# Nanobody design against Peptidase S24 from Neptuniibacter

Target: MFRIVKVQGQSMEPYLSDGDFVLIYRRVKRLSVGDVVVCQHPTYPRLIKKIIEINEQGDILLTGCNPAGISTEEMGWVPAKLVEGKVIWEIRARNKH

Starting nanobody (both chains are numbered sequentially): QVQLQESGGGLVQAGGSLRLSCTVSGRTSSNSVMGWFRQAAGKGREFVAAMFLSDGGTYHTDSVKGRFTISKDSAKNTMYLQMNSLKPEDTAVYYCAHLKIEGEQSPDPGENNWGQGTQVTVSS

Predicted starting complex, target first:
Amino acid sequence: MFRIVKVQGQSMEPYLSDGDFVLIYRRVKRLSVGDVVVCQHPTYPRLIKKIIEINEQGDILLTGCNPAGISTEEMGWVPAKLVEGKVIWEIRARNKH
Amino acid sequence: QVQLQESGGGLVQAGGSLRLSCTVSGRTSSNSVMGWFRQAAGKGREFVAAMFLSDGGTYHTDSVKGRFTISKDSAKNTMYLQMNSLKPEDTAVYYCAHLKIEGEQSPDPGENNWGQGTQVTVSS
Repeated sequence: MFRIVKVQGQSMEPYLSDGDFVLIYRRVKRLSVGDVVVCQHPTYPRLIKKIIEINEQGDILLTGCNPAGISTEEMGWVPAKLVEGKVIWEIRARNKH
Repeated sequence: QVQLQESGGGLVQAGGSLRLSCTVSGRTSSNSVMGWFRQAAGKGREFVAAMFLSDGGTYHTDSVKGRFTISKDSAKNTMYLQMNSLKPEDTAVYYCAHLKIEGEQSPDPGENNWGQGTQVTVSS
């Protein structure tokens, strides 16, 4: 089960730029620190972020790659059930032929 | 409804070439991608190449760059994957796909469509 998502905004710079695409795999069995995920959030729109911590309940902490974006503190702990999928491949607009 | 049918698979020696075809029927969206994926025995399905229908831009996964080329013949409603310099690790079932593009904040519930697959076997 694969989905293509267009990146919007600057929060994942320099890793992902506005107009890049990610391919996500939605059958997520396990989450690990360092995974990049697409997820829902209780107060923010759908997010693309990196996991930096997982607690004993399986909730995740997230970071954007760009310090100017939404902070880890602002996002808070996010239940794993809100993860829509893992990013498995980046499709960068600058590599488009 | 979009329907896809792959053809052109087969057995080939390492270093050889094959061209896969994907015949497309039905109405495609300009906000979508036509792609090739593959699945080796006992492994998950992986991305190979894509063409964006909005502008015809193409992308290839690193392991096939320079060897595989995705292309399209609009007159025949057919997408191709030209596979050159084939290696045994290219052995897989190859799938053609039509994938809707979602905005980061705007999920699109539109249908993704897959072909039945065509076997490519590369012998050493």

However plausible they look, all structures and binding effects here are computed, not measured.

## CDR contacts across the target's surface

Problem: What follows from Thr58 to Tyr, Ile101 to Tyr, Pro107 to Glu and Gly110 to Asp? Ile101 rests on the target's Phe21 and Pro107 on its Arg46, while the other two make only glancing contact.

Solution: Computed binding goes down, with no reliable pose, so the starting design remains the current lead. Polar replacements may suit the two packing sites poorly.

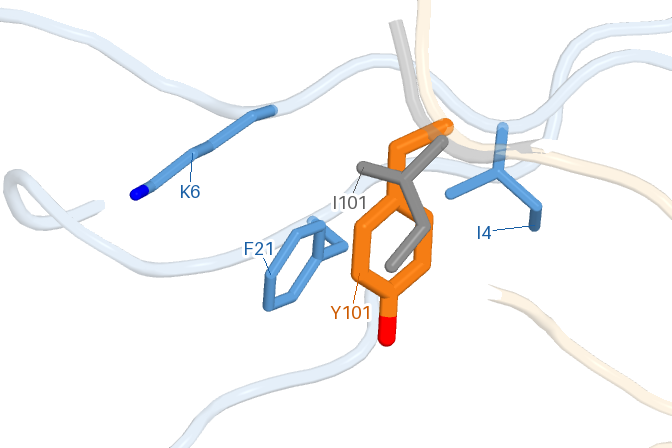
Ile101 to Tyr near the target's Ile4, Lys6 and Phe21, with the old side chain gray, the new one orange and target residues blue. Only one of the repeated predictions is pictured each time, with dashes for its possible hydrogen bonds; the description keeps to bonds found in a majority of the models.

Problem: How do Asp55 to Val and Gln105 to Pro fare? Asp55 forms a salt bridge with the target's Lys96, and Gln105 touches its Pro45 and makes a backbone hydrogen bond to its Gln8.

Solution: The variant is a poorer predicted binder, with an uncertain placement. Valine cannot form the salt bridge, and proline lacks a backbone NH, so either could be responsible.

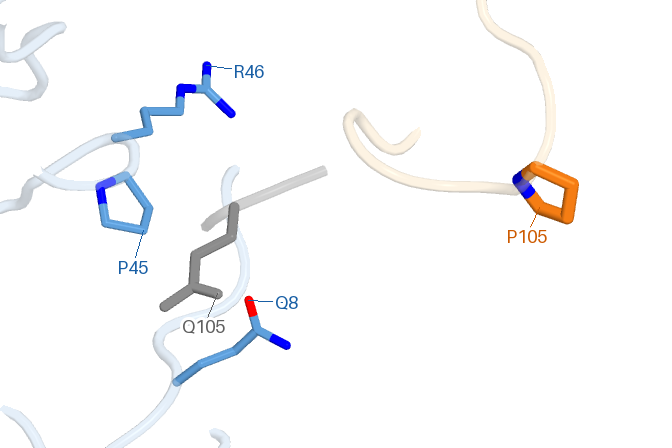
Gln105 to Pro beside the target's Gln8, Pro45 and Arg46.

Problem: Val33 touches the target's Ile4, and Phe52 its Phe21, Ile91 and Lys96. What comes of Val33 to Glu with Phe52 to Ile?

Solution: The pair is expected to reduce affinity, and no dependable complex emerges. Placing a charge against the target's hydrophobic Ile4 is one likely cost.

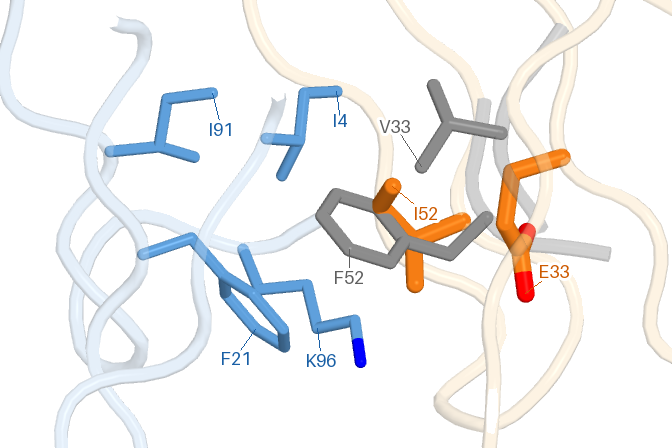
Val33 to Glu and Phe52 to Ile near the target's Ile4, Phe21 and Ile91.

Problem: What about Gly57 to Glu, Leu99 to Trp, Glu102 to Tyr and Gln105 to Trp? Gly57 grazes the target's tail, Leu99 meets its Ile4, and Gln105 its Gln8 and Pro45. Glu102 forms salt bridges with the target's Arg3 and Arg46 and pairs backbones with its Ile4 and Lys6.

Solution: Computed binding falls, and the pose is unresolved. Three new aromatic side chains may crowd CDR3.

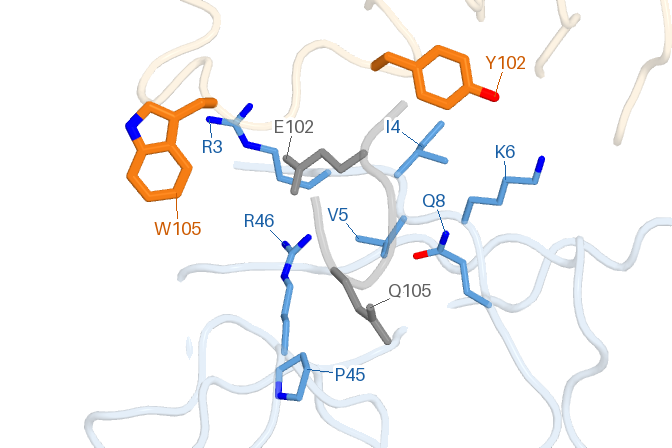
Glu102 to Tyr and Gln105 to Trp along the target's Arg3 to Lys6, Gln8 and Arg46.

## CDR3 beside the target's first strand

Problem: What do Glu102 to Gly and Glu104 to Leu do together? Glu102 bridges the target's Arg3 and Arg46, while Glu104 hydrogen-bonds to its Lys6 and Gln8 and touches its Ile48.

Solution: Predicted affinity is about the same, and the current lead stays. Gly102 keeps the backbone pairing but loses the salt bridges, while Leu104 lies against the target's Val5 and Arg46. A loss and a gain may cancel.

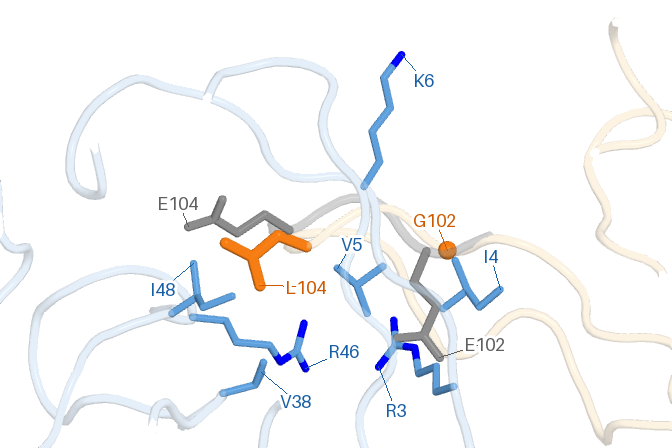
Glu102 to Gly and Glu104 to Leu near the target's Arg3, Val5 and Arg46.

Problem: What happens with Val33 to Phe, Thr58 to Ile, Tyr59 to Val and Glu104 to Leu? Val33 meets the target's Ile4, Thr58 skims its tail, Tyr59 lies on its Ile91, Asn95 and Lys96, and Glu104 on its Gln8 and Ile48.

Solution: This round is expected to enhance affinity, and all four substitutions enter the current lead. Phe33 spans the target's Ile4 and Ile91, Val59 retains the contact with Ile91, and Ile58 makes no lasting contact. Leu104 nestles among the target's Val5, Gln8, Arg46 and Ile48, still paired with the Lys6 backbone. Broader hydrophobic packing probably helps, though no substitution can take sole credit.

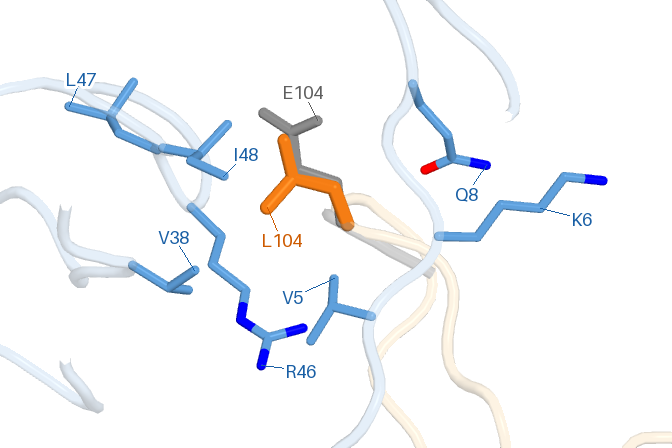
Glu104 to Leu among the target's Val5, Gln8, Arg46 and Ile48.

Problem: Leu104 sits by the target's Val5 and Ile48, and Pro107 against its Arg46. How does the design respond to Leu104 to Gln and Pro107 to Asp?

Solution: Computed binding drops sharply, leaving no trustworthy pose. Polar side chains may weaken the packing, and losing proline may loosen the loop.

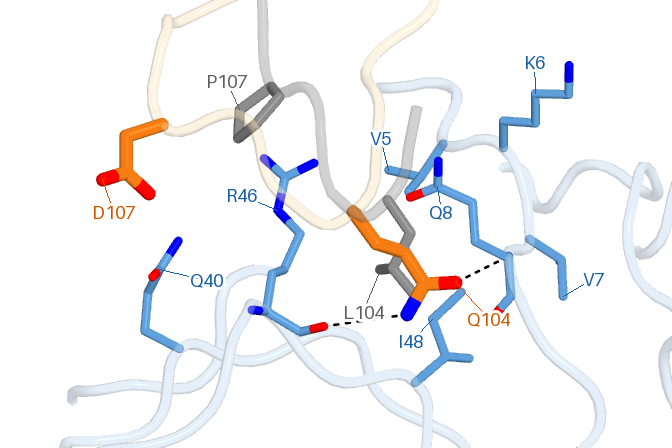
Leu104 to Gln and Pro107 to Asp near the target's Val5, Arg46 and Ile48.

## CDR1 and the length of CDR3

Problem: What is the effect of Phe33 to Met and Ile101 to Leu? Both original residues touch the target's Ile4, with Phe33 also reaching its Ile91 and Ile101 its Phe21.

Solution: This is a much poorer predicted binder, with no settled position. Both replacements are hydrophobic, which suggests that shape matters too.

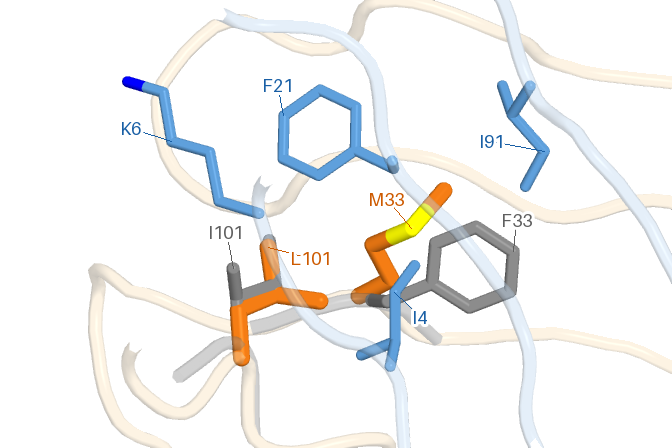
Phe33 to Met and Ile101 to Leu by the target's Ile4, Phe21 and Ile91.

Problem: Leu99 only brushes the target's Ile4 and Leu23, and Ser106 its Gln8. What results from Leu99 to Val and Ser106 to Gly?

Solution: The pair is expected to reduce affinity greatly, and the pose becomes unreliable. Such faint contacts do not explain this, though CDR3 may lose its shape.

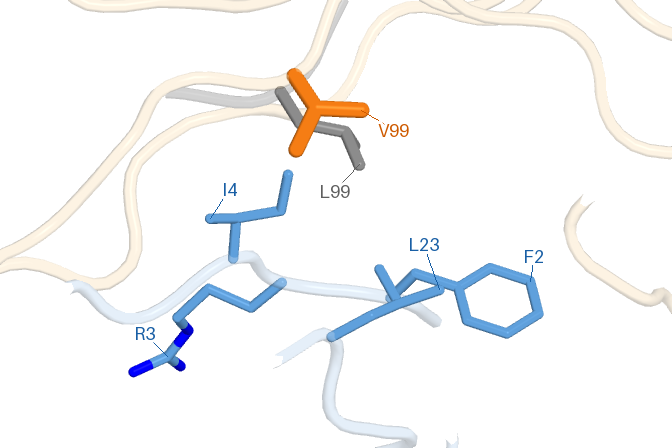
Leu99 to Val near the target's Ile4 and Leu23.

Problem: Where do Ser106 to Val and Asn112 to Arg take the design? Ser106 lightly touches the target's Gln8, and Asn112 hydrogen-bonds to the backbone of its Phe2.

Solution: Computed binding goes far down, without a credible complex. Arginine might forfeit that bond and bring positive charge near the target's Arg3.

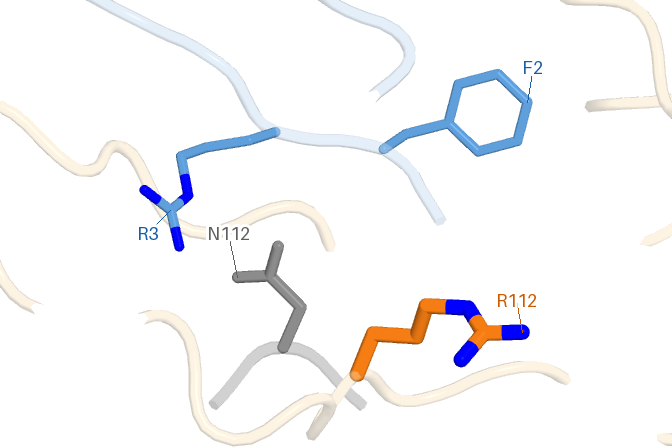
Asn112 to Arg beside the target's Phe2 and Arg3.

Problem: How do Leu104 to Ser and Gly110 to Leu perform? Leu104 packs around the target's Val5 and Ile48, and the Gly110 backbone hydrogen-bonds to its Arg3.

Solution: Predicted affinity falls steeply, and the placement is doubtful. Serine offers little packing surface, and leucine may not adopt glycine's backbone shape.

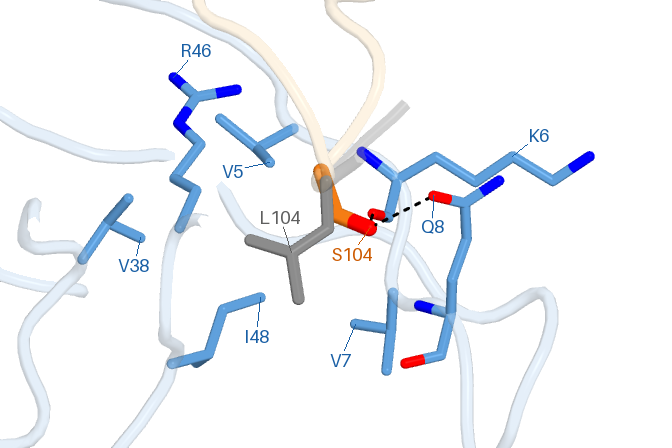
Leu104 to Ser near the target's Val5, Arg46 and Ile48.

Problem: What of Phe33 to Ile, Ile101 to Pro, Leu104 to Tyr and Pro109 to Arg? The first three positions contact the target's Ile4, Phe21 and Val5, respectively, and Pro109 grazes its Arg3.

Solution: A far poorer predicted binder results, with no firm pose. Proline could distort the backbone just before it pairs with the target, but three packing sites change at once.

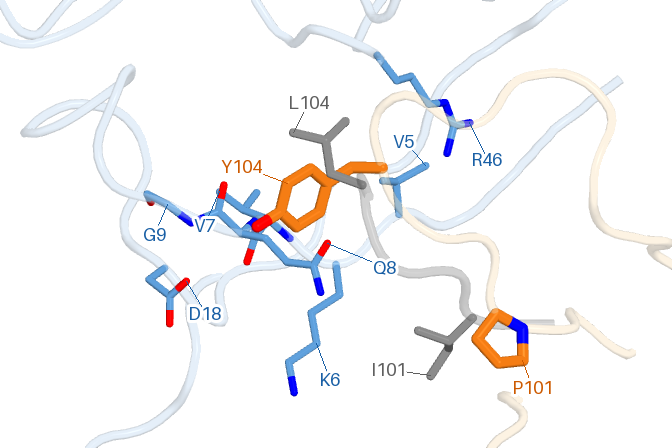
Leu104 to Tyr and Ile101 to Pro near the target's Val5, Lys6 and Arg46.

Problem: What follows Phe33 to Ile, Phe52 to Asp, Glu102 to Leu and Gln105 to Asp? Phe33 covers the target's Ile4 and Ile91, and Phe52 its Phe21. Glu102 and Gln105 bond to its Arg46.

Solution: These are expected to reduce affinity substantially, and no convincing pose forms. Losing the ring at 33 and the salt bridge at 102 may both contribute.

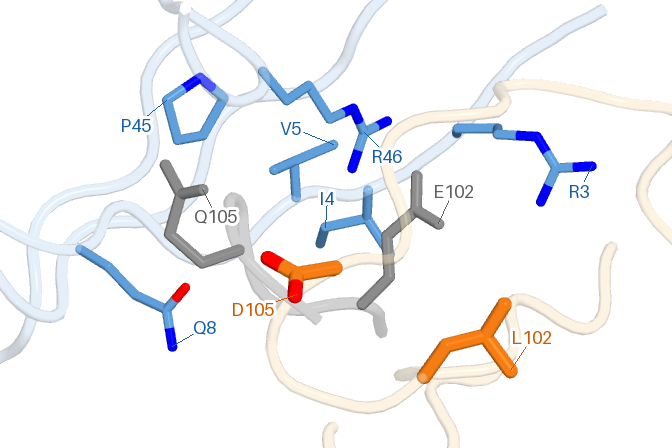
Glu102 to Leu and Gln105 to Asp by the target's Val5, Gln8 and Arg46.

Problem: How do Phe33 to Tyr and Glu102 to Val compare? Phe33 lies on the target's Ile4 and Ile91, and Glu102 forms a salt bridge with its Arg46.

Solution: Computed binding declines. Tyr33 adds contact with the target's Phe21, and Val102 keeps its backbone pairing. However, the Glu102 salt bridge disappears, as does the Leu104 backbone bond to the target's Lys6, and these losses may outweigh the new packing.

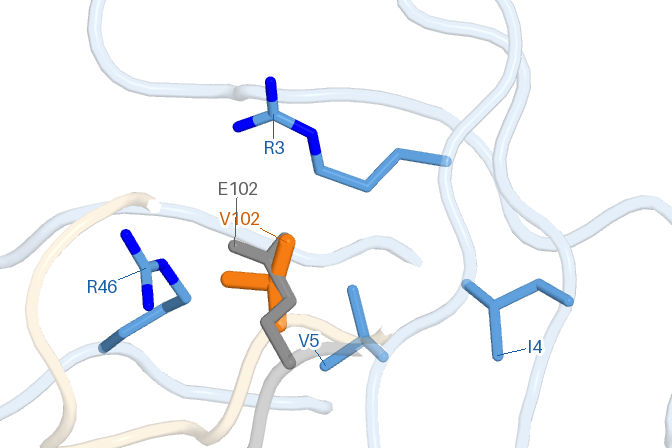
Glu102 to Val near the target's Arg3, Val5 and Arg46.

Problem: The Gly103 backbone hydrogen-bonds to the target's Arg46, and Pro109 skims its Arg3. What do Gly103 to Tyr and Pro109 to Arg bring?

Solution: The variant is a better predicted binder and becomes the current lead. Tyr103 keeps the bond and settles against the target's Lys6 and Gln8. This added packing is the likelier benefit, since Arg109 approaches the like charges of the target's Arg3 and Arg26.

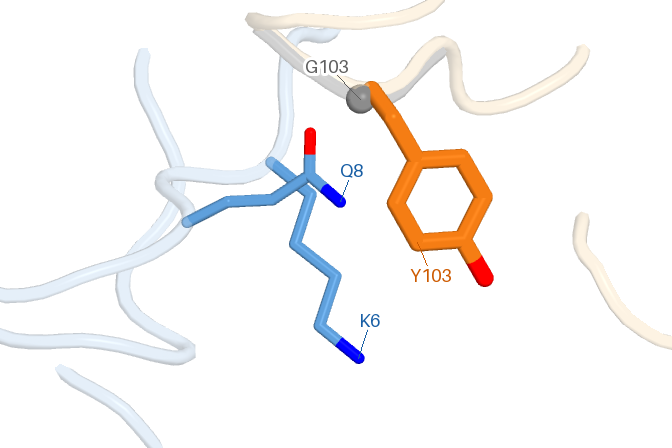
Gly103 to Tyr beside the target's Lys6 and Gln8.

## Around the target's Phe21 and Ile91

Problem: What comes of Phe33 to Leu, Phe52 to Trp, Val59 to Phe and Leu104 to Glu? Both phenylalanines touch the target's Ile91, Val59 its Trp89, and Leu104 its Val5, Arg46 and Ile48.

Solution: Computed binding goes down markedly. Leu33 and Trp52 both lose the target's Ile91, which Phe59 now touches in place of Trp89. Glu104 makes hydrogen bonds but gives up packing against the target's Val5 and Arg46. Reduced hydrophobic coverage is a plausible cause.

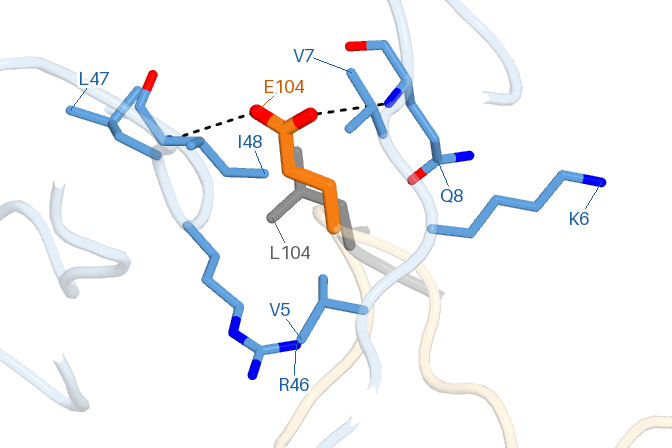
Leu104 to Glu near the target's Val5, Gln8, Arg46 and Ile48.

Problem: Thr28 has no persistent contact, while Phe52 rests on the target's Phe21 and Ile91. What do Thr28 to Ile and Phe52 to Ser change?

Solution: They are expected to enhance affinity, and both join the current lead. Neither new residue contacts the target steadily, but Phe33 now reaches its Phe21 and Asp55 hydrogen-bonds with its Arg94. Serine may give these neighbors room.

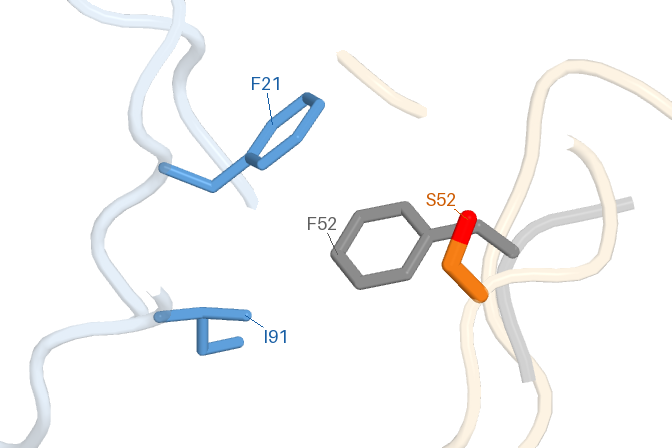
Phe52 to Ser near the target's Phe21 and Ile91.

Problem: How do Phe33 to Leu and Leu99 to Tyr fare? Phe33 spans the target's Ile4, Phe21 and Ile91, and Leu99 touches its Ile4.

Solution: Predicted affinity is much lower, and the pose is uncertain. Leucine probably covers less of this patch, while tyrosine may crowd it.

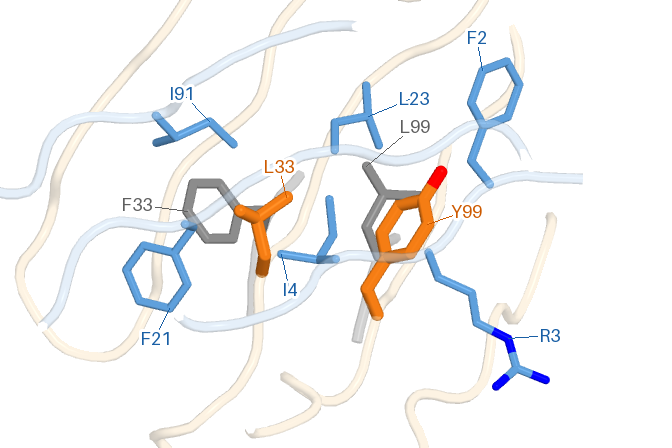
Phe33 to Leu and Leu99 to Tyr near the target's Ile4, Phe21 and Ile91.

## What the predictions favor

The best design carries Thr28 to Ile, Val33 to Phe, Phe52 to Ser, Thr58 to Ile, Tyr59 to Val, Gly103 to Tyr, Glu104 to Leu and Pro109 to Arg. It is a far better predicted binder than the start, with a moderately confident interface.

Its sequence: QVQLQESGGGLVQAGGSLRLSCTVSGRISSNSFMGWFRQAAGKGREFVAAMSLSDGGIVHTDSVKGRFTISKDSAKNTMYLQMNSLKPEDTAVYYCAHLKIEYLQSPDRGENNWGQGTQVTVSS

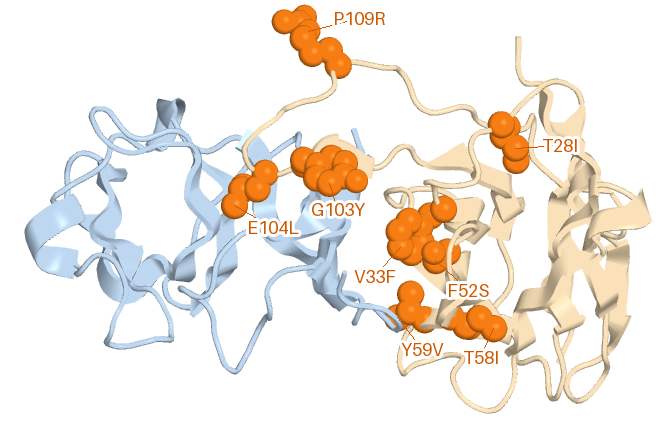
The final complex, with the target pale blue, the binder pale orange and the changed side chains as orange spheres.

The predictions favor a CDR3 backbone paired with the target's Ile4 and Lys6. Along it, they favor acidic Glu102 by the target's Arg3 and Arg46, aromatic Tyr103 over its Lys6 and Gln8, and hydrophobic Leu104 against its Val5. Gln105 and Asn112 add hydrogen bonds on either side.

The target's Ile4, Phe21 and Ile91 suit Phe33, flanked by Leu99, Ile101 and a small Ser52. Framework Phe37, Phe47 and Trp114, left unchanged throughout, cover the target's Phe2, Leu23 and Trp89.

The predictions argue against replacing Phe33, putting polar residues at 104, and disturbing Leu99, Pro107 or Gly110. Because substitutions always came in groups, these preferences remain inferences.